Client: Which surface of the target does this minibinder cover? The target is a transcriptional regulator protein from Alphaproteobacteria: MFSGETRLDEKDREILLILQDNADQPAKAIAQVVNLSPSAVERRISKLKREGVIDRIVAVVSPAAVRRNLRILVEIEIQNEYRHNLEAFQRWLVQAPEVQSCWYVTGDTDFVLSVTVRDIEEYNAFIERMMTDLRELVRKYKSLIALKTIKHGMALSVDE

The starting binder is: SEKGYSFEYEQVGDIYVQKALLAKLDKIKDPEEREQARIVSEMGMQILIGAVNSMKRILAAEGKKFRVTVSESDDPKYYHVPIPTAVIKVLN

Co-folded model of the target and the binder:
Amino acid sequence: MFSGETRLDEKDREILLILQDNADQPAKAIAQVVNLSPSAVERRISKLKREGVIDRIVAVVSPAAVRRNLRILVEIEIQNEYRHNLEAFQRWLVQAPEVQSCWYVTGDTDFVLSVTVRDIEEYNAFIERMMTDLRELVRKYKSLIALKTIKHGMALSVDE
Amino acid sequence: SEKGYSFEYEQVGDIYVQKALLAKLDKIKDPEEREQARIVSEMGMQILIGAVNSMKRILAAEGKKFRVTVSESDDPKYYHVPIPTAVIKVLN
């Protein structure tokens, strides 16, 4: 849908900005900000969900509250003989709860993961599990400790 | 390529690595920067030890050998303290 033609007007964009900041508020509050009736806001939000512009609404959990304060980026290089068929590797990563993000990238590495865990013991257990299950596919990997999270968010610019 | 030095993992080597790290940390004049560098270097070392121990368990059970090459950057990006980086290659 939004990789092709878009049907967003200015009010839709204003609503999206408000929802990306805090979706847990009544339509009446949103309506006052965007100068629409509450029913018009509700109708627009329903349309945005139906059309897939709003993919989903989720809670943002505080890492500190759940003690997941250790983030590590993992660069993974795949053995050359396996690069044409990475479905098992990708499926394993998708199902790993420690992995928040996984990108197949250009350059000298093949995958970059964002791993968020409680401590180094949990990280080492994750690596052991990965290497136990996938070691024949992995040529090498590198662990990059995120020393400071300067910005981490999901908000997108929605203007033209 | 990256500048650095190499060491092997050993229980006695833990003592040696900590001494060399302490000497480098003492050269950092800002106390807050020095403490952050200490924390990060210790985390990096624990990750390295964990990786080596995991490979010993997994590969020894299969009768395979591995090589660990550890390097440290001479110019670490954030704290100017070497962060151990391990490359583990399966041999055989």
């Amino acid at each position: 849908m939004f990789s092709g033609e878009t049907r967003l007007d200015e009010k839709d964009r204003e609503i999206l900005l408000i929802l990306q900041d805090n979706a847990d508020q009544p339509a009446k509050a949103i309506a006052q900000v965007v100068n629409l009736s509450p029913s018009a806001v509700e109708r627009r939000i329903s349309k945005l969900k139906r059309e897939g512009v709003i993919d989903r609404i989720v809670a943002v959990v505080s890492p500190a509250a759940v003690r997941r304060n250790l983030r590590i980026l993992v660069e993974i290089e795949i053995q050359n003989e396996y690069r044409h068929n990475l479905e098992a590797f990708q499926r394993w990563l998708v199902q790993a709860p420690e992995v928040q993000s996984c990108w197949y990238v250009t350059g000298d590495t093949d995958f970059v993961l964002s791993v968020t865990v409680r401590d180094i013991e949990e990280y080492n257990a994750f690596i052991e599990r990965m290497m136990t299950d996938l070691r024949e596919l992995v040529r090498k990997y590198k662990s990059l400790i995120a020393l400071k999270t300067i910005k981490h968010g999901m908000a997108l610019s929605v203007d033209e | 390529s990256e500048k650095g030095y190499s060491f092997e993992y050993e229980q006695v080597g833990d003592i040696y690595v900590q001494k060399a790290l302490l000497a480098k940390l003492d050269k950092i004049k800002d106390p807050e920067e020095r403490e952050q560098a200490r924390i990060v270097s210790e985390m990096g070392m624990q990750i390295l030890i964990g990786a080596v121990n995991s490979m010993k368990r997994i590969l020894a059970a299969e009768g395979k050998k591995f090589r660990v090459t550890v390097s440290e950057s001479d110019d670490p990006k954030y704290y100017h303290v070497p962060i151990p980086t391990a490359v583990i290659k399966v041999l055989n």

Consultant: Its first helix covers a hydrophobic patch formed by target Ile120, Tyr123, Met131, Ile145 and Leu147, with salt bridges to target Glu128 and Arg135. All structures and outcomes here are computed predictions, untested by experiment.

Client: Is the mutant with Leu59 to Phe and Val87 to Leu a poorer binder than the start?

Consultant: No, it is predicted to be equivalent, so the start remains the parent. Phe59 lies against target Arg135 as leucine does, while position 87 loses target Lys140 and the pose shifts.

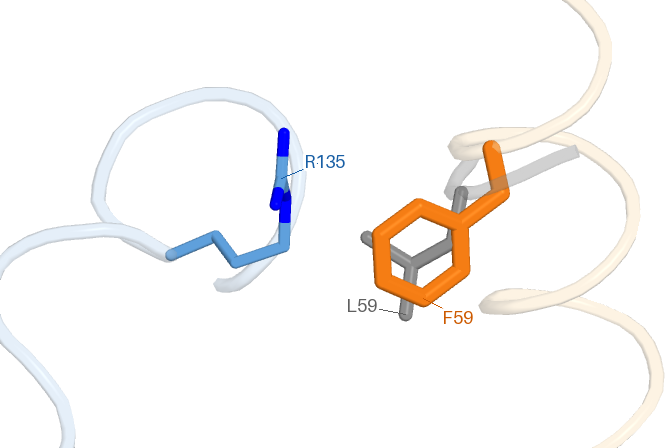
Leu59 to Phe beside target Arg135, with the old side chain gray, the new orange and the target blue. Throughout, dashed lines are the polar contacts of just the one model drawn; the text goes by what most predictions agree on, which may be fewer bonds.

Client: Is Gln46 to Ile favourable or unfavourable?

Consultant: Unfavourable, in the prediction. Gln46 touches target Ile120 and makes a backbone hydrogen bond to target Asn124, whereas the mutant has no reliable placement. A branched, nonpolar residue may suit this partly polar spot poorly.

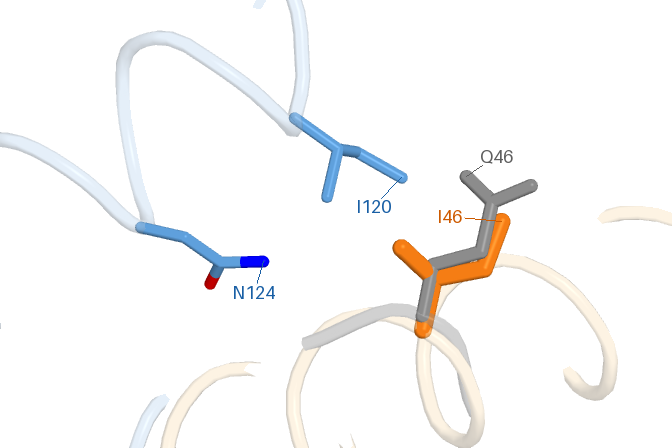
Gln46 to Ile, with target Ile120 and Asn124.

Client: Do Tyr9 to Phe and Met55 to Arg cost us any binding?

Consultant: No, predicted binding rises greatly, and this becomes the parent. The pose shifts, and position 9, previously without steady contact, meets target Met131, Arg139, Lys140 and Tyr141. Binder Phe9 and Phe7 form backbone hydrogen bonds with target Tyr141 and Ser143, pairing the two strands, and binder Glu10 gains a salt bridge to target Arg139. Arg55 only grazes target Met131, where methionine packs. The pairing probably explains the gain, but neither mutation earns the credit alone.

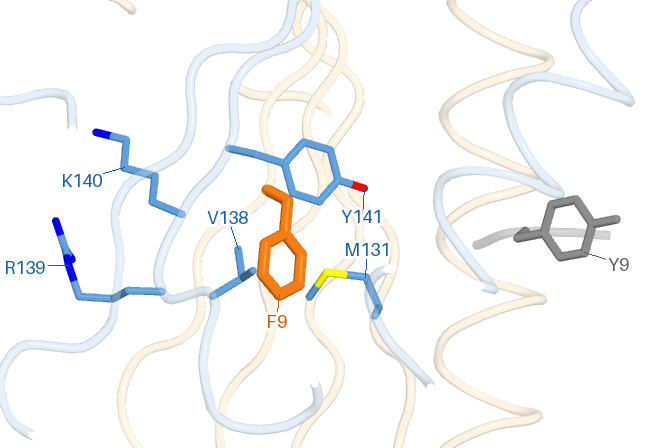
Tyr9 to Phe in the new pose, with target Met131 and Val138 through Tyr141.

Client: I'm considering ordering Ser54 to Asn with Ile58 to Asn. Better or worse than the parent?

Consultant: Far worse, as modelled. In the parent these residues rest on target Glu128 and Met131 respectively; the mutant finds no convincing pose. Putting a polar amide against methionine may be part of the cost.

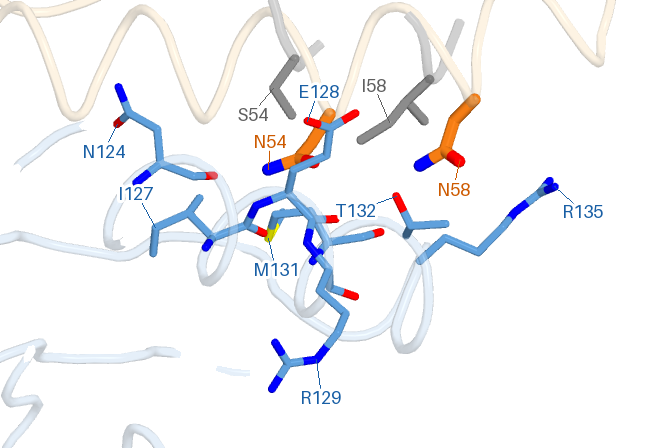
Ser54 to Asn and Ile58 to Asn on the parent's pose, near target Glu128 and Met131.

Client: Is binding lower or higher after Phe7 to Ile and Arg55 to Trp?

Consultant: Much lower, by prediction, with no dependable pose. Phe7 pairs with target Ser143, and Arg55 skims target Met131. Isoleucine might disturb the strand's packing, or tryptophan might crowd the interface.

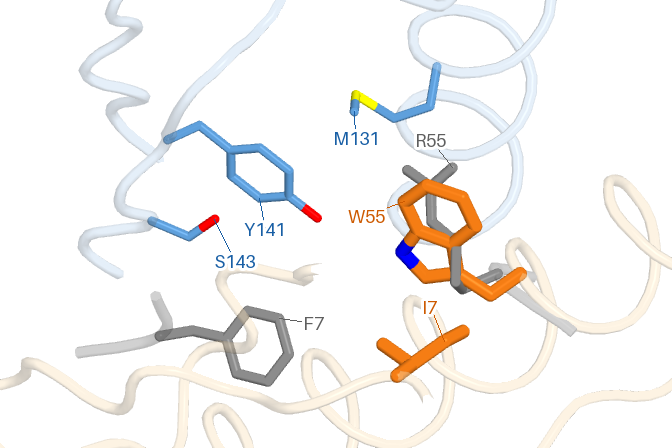
Phe7 to Ile and Arg55 to Trp on the parent's pose, with target Met131, Tyr141 and Ser143.

Client: Does Ile58 to Met make the binder stick better?

Consultant: No, predicted binding is far worse. Both side chains touch target Met131, so the contacts don't explain it. Perhaps the more rigid isoleucine fits better.

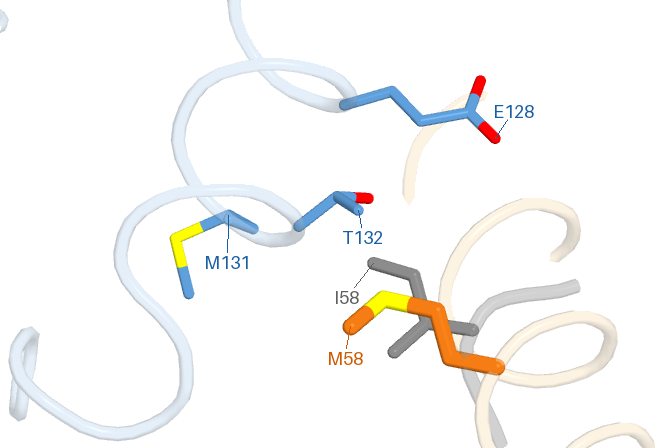
Ile58 to Met, with target Glu128, Met131 and Thr132.

Client: Is the Ile47 to Met mutant a poorer binder?

Consultant: No, it is predicted to bind better and becomes the parent. Met47 keeps the contacts with target Ile120, Tyr123 and Ile145 and adds Ile72. Its longer, flexible chain seems to reach further into the hydrophobic patch.

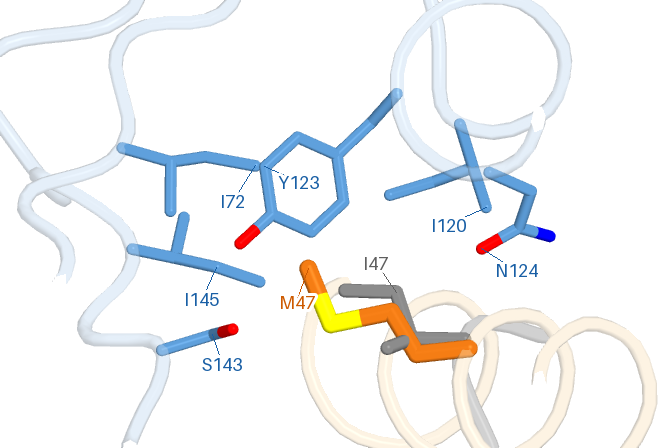
Ile47 to Met, with target Ile72, Ile120, Tyr123 and Ile145.

Client: Are Phe9 to Ile and Met43 to Ile favourable together?

Consultant: They are computed to be strongly unfavourable. Ile9 keeps its backbone bond and packing with target Tyr141 but loses Met131 and Lys140, while Ile43 still touches target Ile120 and Ile145. That suggests the missing ring matters, though neither mutation is isolated.

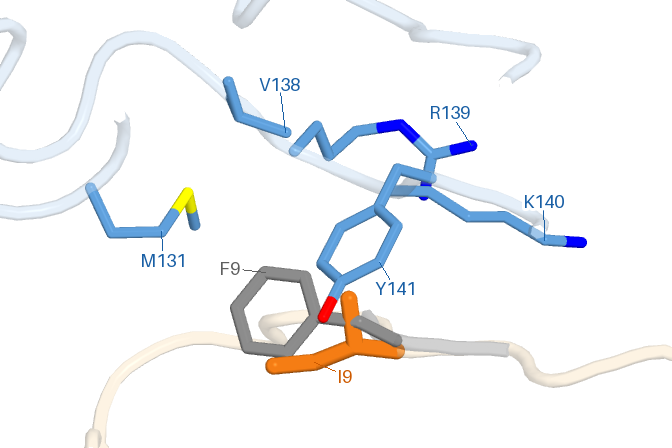
Phe9 to Ile, with target Met131, Lys140 and Tyr141.

Client: Do Met47 to Ile and Glu62 to Asp cost anything?

Consultant: Yes, much of the predicted binding is lost, along with a clear pose. The reversal presumably gives up target Ile72. But the previous parent docks with Ile47 and differs only at position 62, so aspartate seems harmful too, perhaps being too short for glutamate's salt bridge to target Arg135.

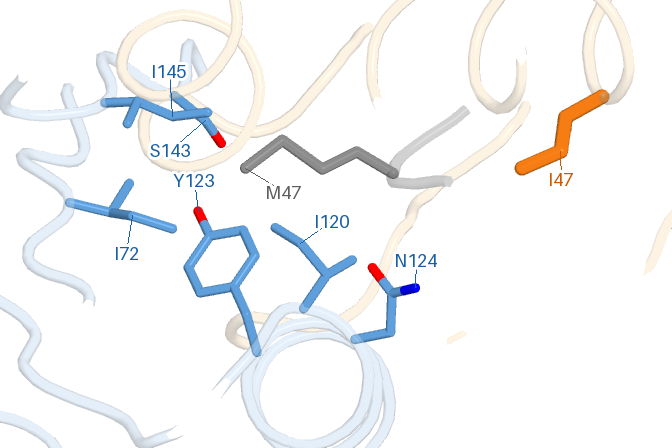
Met47 to Ile on the parent's pose, with target Ile72, Ile120, Tyr123 and Ile145.

Client: If I order Lys3 to Asp with Arg57 to Met, should I expect better or worse binding?

Consultant: Expect far worse. Lys3 only brushes target Leu147, but Arg57 forms a salt bridge with target Glu128, which methionine cannot make. That loss may be why the mutant has no settled position.

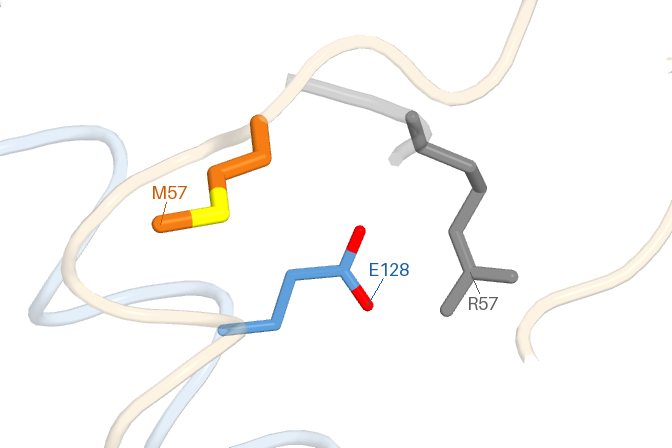
Arg57 to Met on the parent's pose, with target Glu128.

Client: Is binding lower or higher after Phe9 to Tyr and Pro82 to Lys?

Consultant: Far lower, as computed, with an uncertain pose. Phe9 sits against target Met131, Lys140 and Tyr141, while Pro82 is in a loop without steady target contact. Either the added hydroxyl or a loosened loop could be responsible.

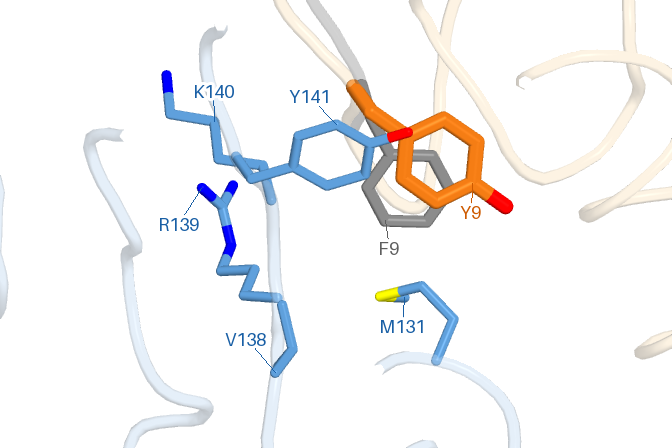
Phe9 to Tyr, with target Met131, Lys140 and Tyr141.

Client: Does Phe9 to Tyr with Gln11 to Arg make it stick better?

Consultant: Yes, predicted binding improves, and this becomes the parent. Tyr9 keeps phenylalanine's contacts and adds target Arg139. Position 11 trades a hydrogen bond to target Gln79 for a salt bridge with target Glu136, retaining its backbone bond to Arg139. Binder Met43 also gains target Leu70. The credit can't be divided, but tyrosine evidently can fit, which casts suspicion on Lys82 in the previous mutant.

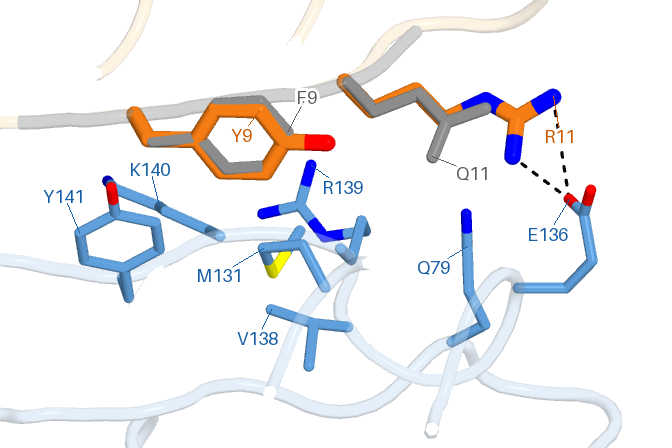
Phe9 to Tyr and Gln11 to Arg, with target Gln79, Glu136, Arg139 and Tyr141.

Client: Does Gly44 to Leu with His80 to Tyr give a poorer binder?

Consultant: Yes, far poorer in the prediction, with no trustworthy pose. Neither original residue steadily touches the target, so contacts offer no explanation. There may be no room for leucine at that point in the helix.

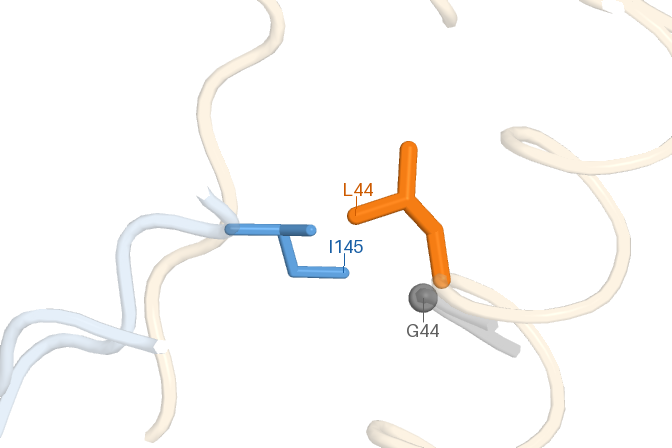
Gly44 to Leu, with target Ile145.

Client: Is Val17 to Thr with Ile58 to Met favourable or unfavourable?

Consultant: Very unfavourable, as modelled, and the docking is unresolved. Val17, in the binder's second strand, has no steady target contact. Ile58 lies on target Met131, and methionine alone there hurts an earlier parent, making it the likelier cause.

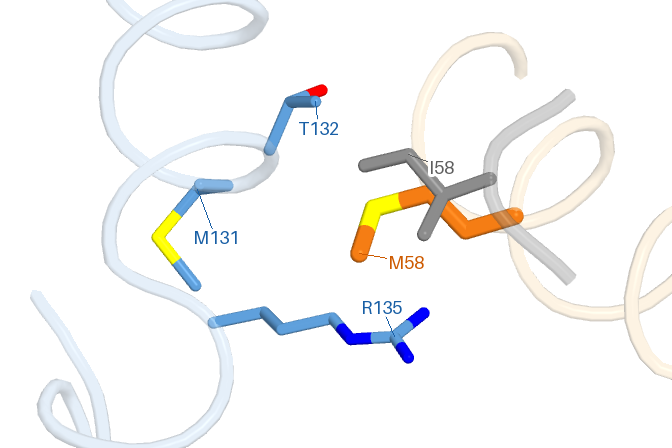
Ile58 to Met, with target Met131, Thr132 and Arg135.

Client: Does Ile58 to Met with Pro82 to Val cost us binding?

Consultant: Yes, predicted binding falls sharply, and no firm pose emerges. The isoleucine against target Met131 is again replaced, so any separate cost of losing the loop proline is hidden.

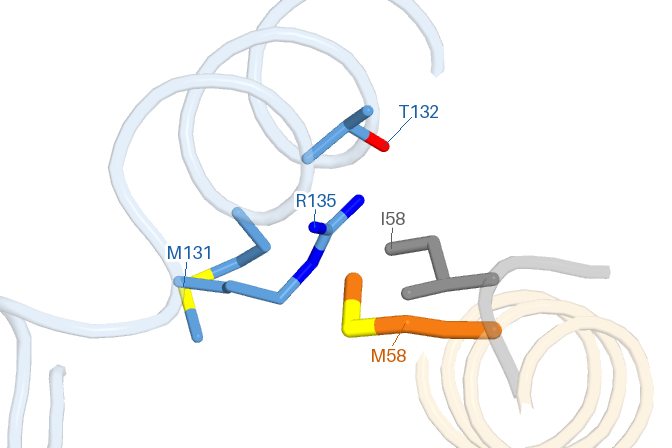
Ile58 to Met beside target Met131, Thr132 and Arg135.

Client: Which design comes out best?

Consultant: The one carrying Gln11 to Arg, Ile47 to Met and Met55 to Arg, with position 9 back at tyrosine. It has a confidently modelled interface and is predicted to bind far better than the start: SEKGYSFEYERVGDIYVQKALLAKLDKIKDPEEREQARIVSEMGMQMLIGAVNSRKRILAAEGKKFRVTVSESDDPKYYHVPIPTAVIKVLN

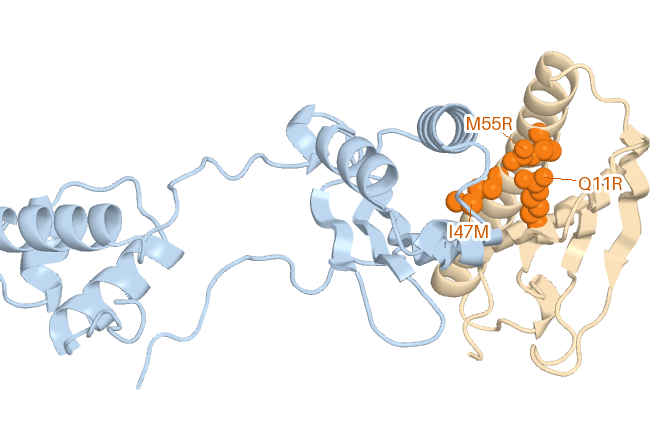
The final complex, with the target pale blue, the binder pale orange and side chains differing from the start as orange spheres.

Client: What does this target want from a binder?

Consultant: The predictions favor a strand paired with target Arg139, Tyr141 and Ser143, carrying an aromatic ring at binder position 9. Around it, binder Glu8, Glu10 and Arg11 complement the charges of target Lys142, Arg139 and Glu136. On the binder's helix, they favor methionine at 47 reaching into the hydrophobic patch, glutamine at 46, isoleucine at 58 against target Met131, and probably arginine at 57 facing target Glu128. They argue against Ile46, Met58 and Asp62 in the binder and, less certainly because these appear only in pairs, against Ile7, Ile9, Leu44 and replacing Pro82.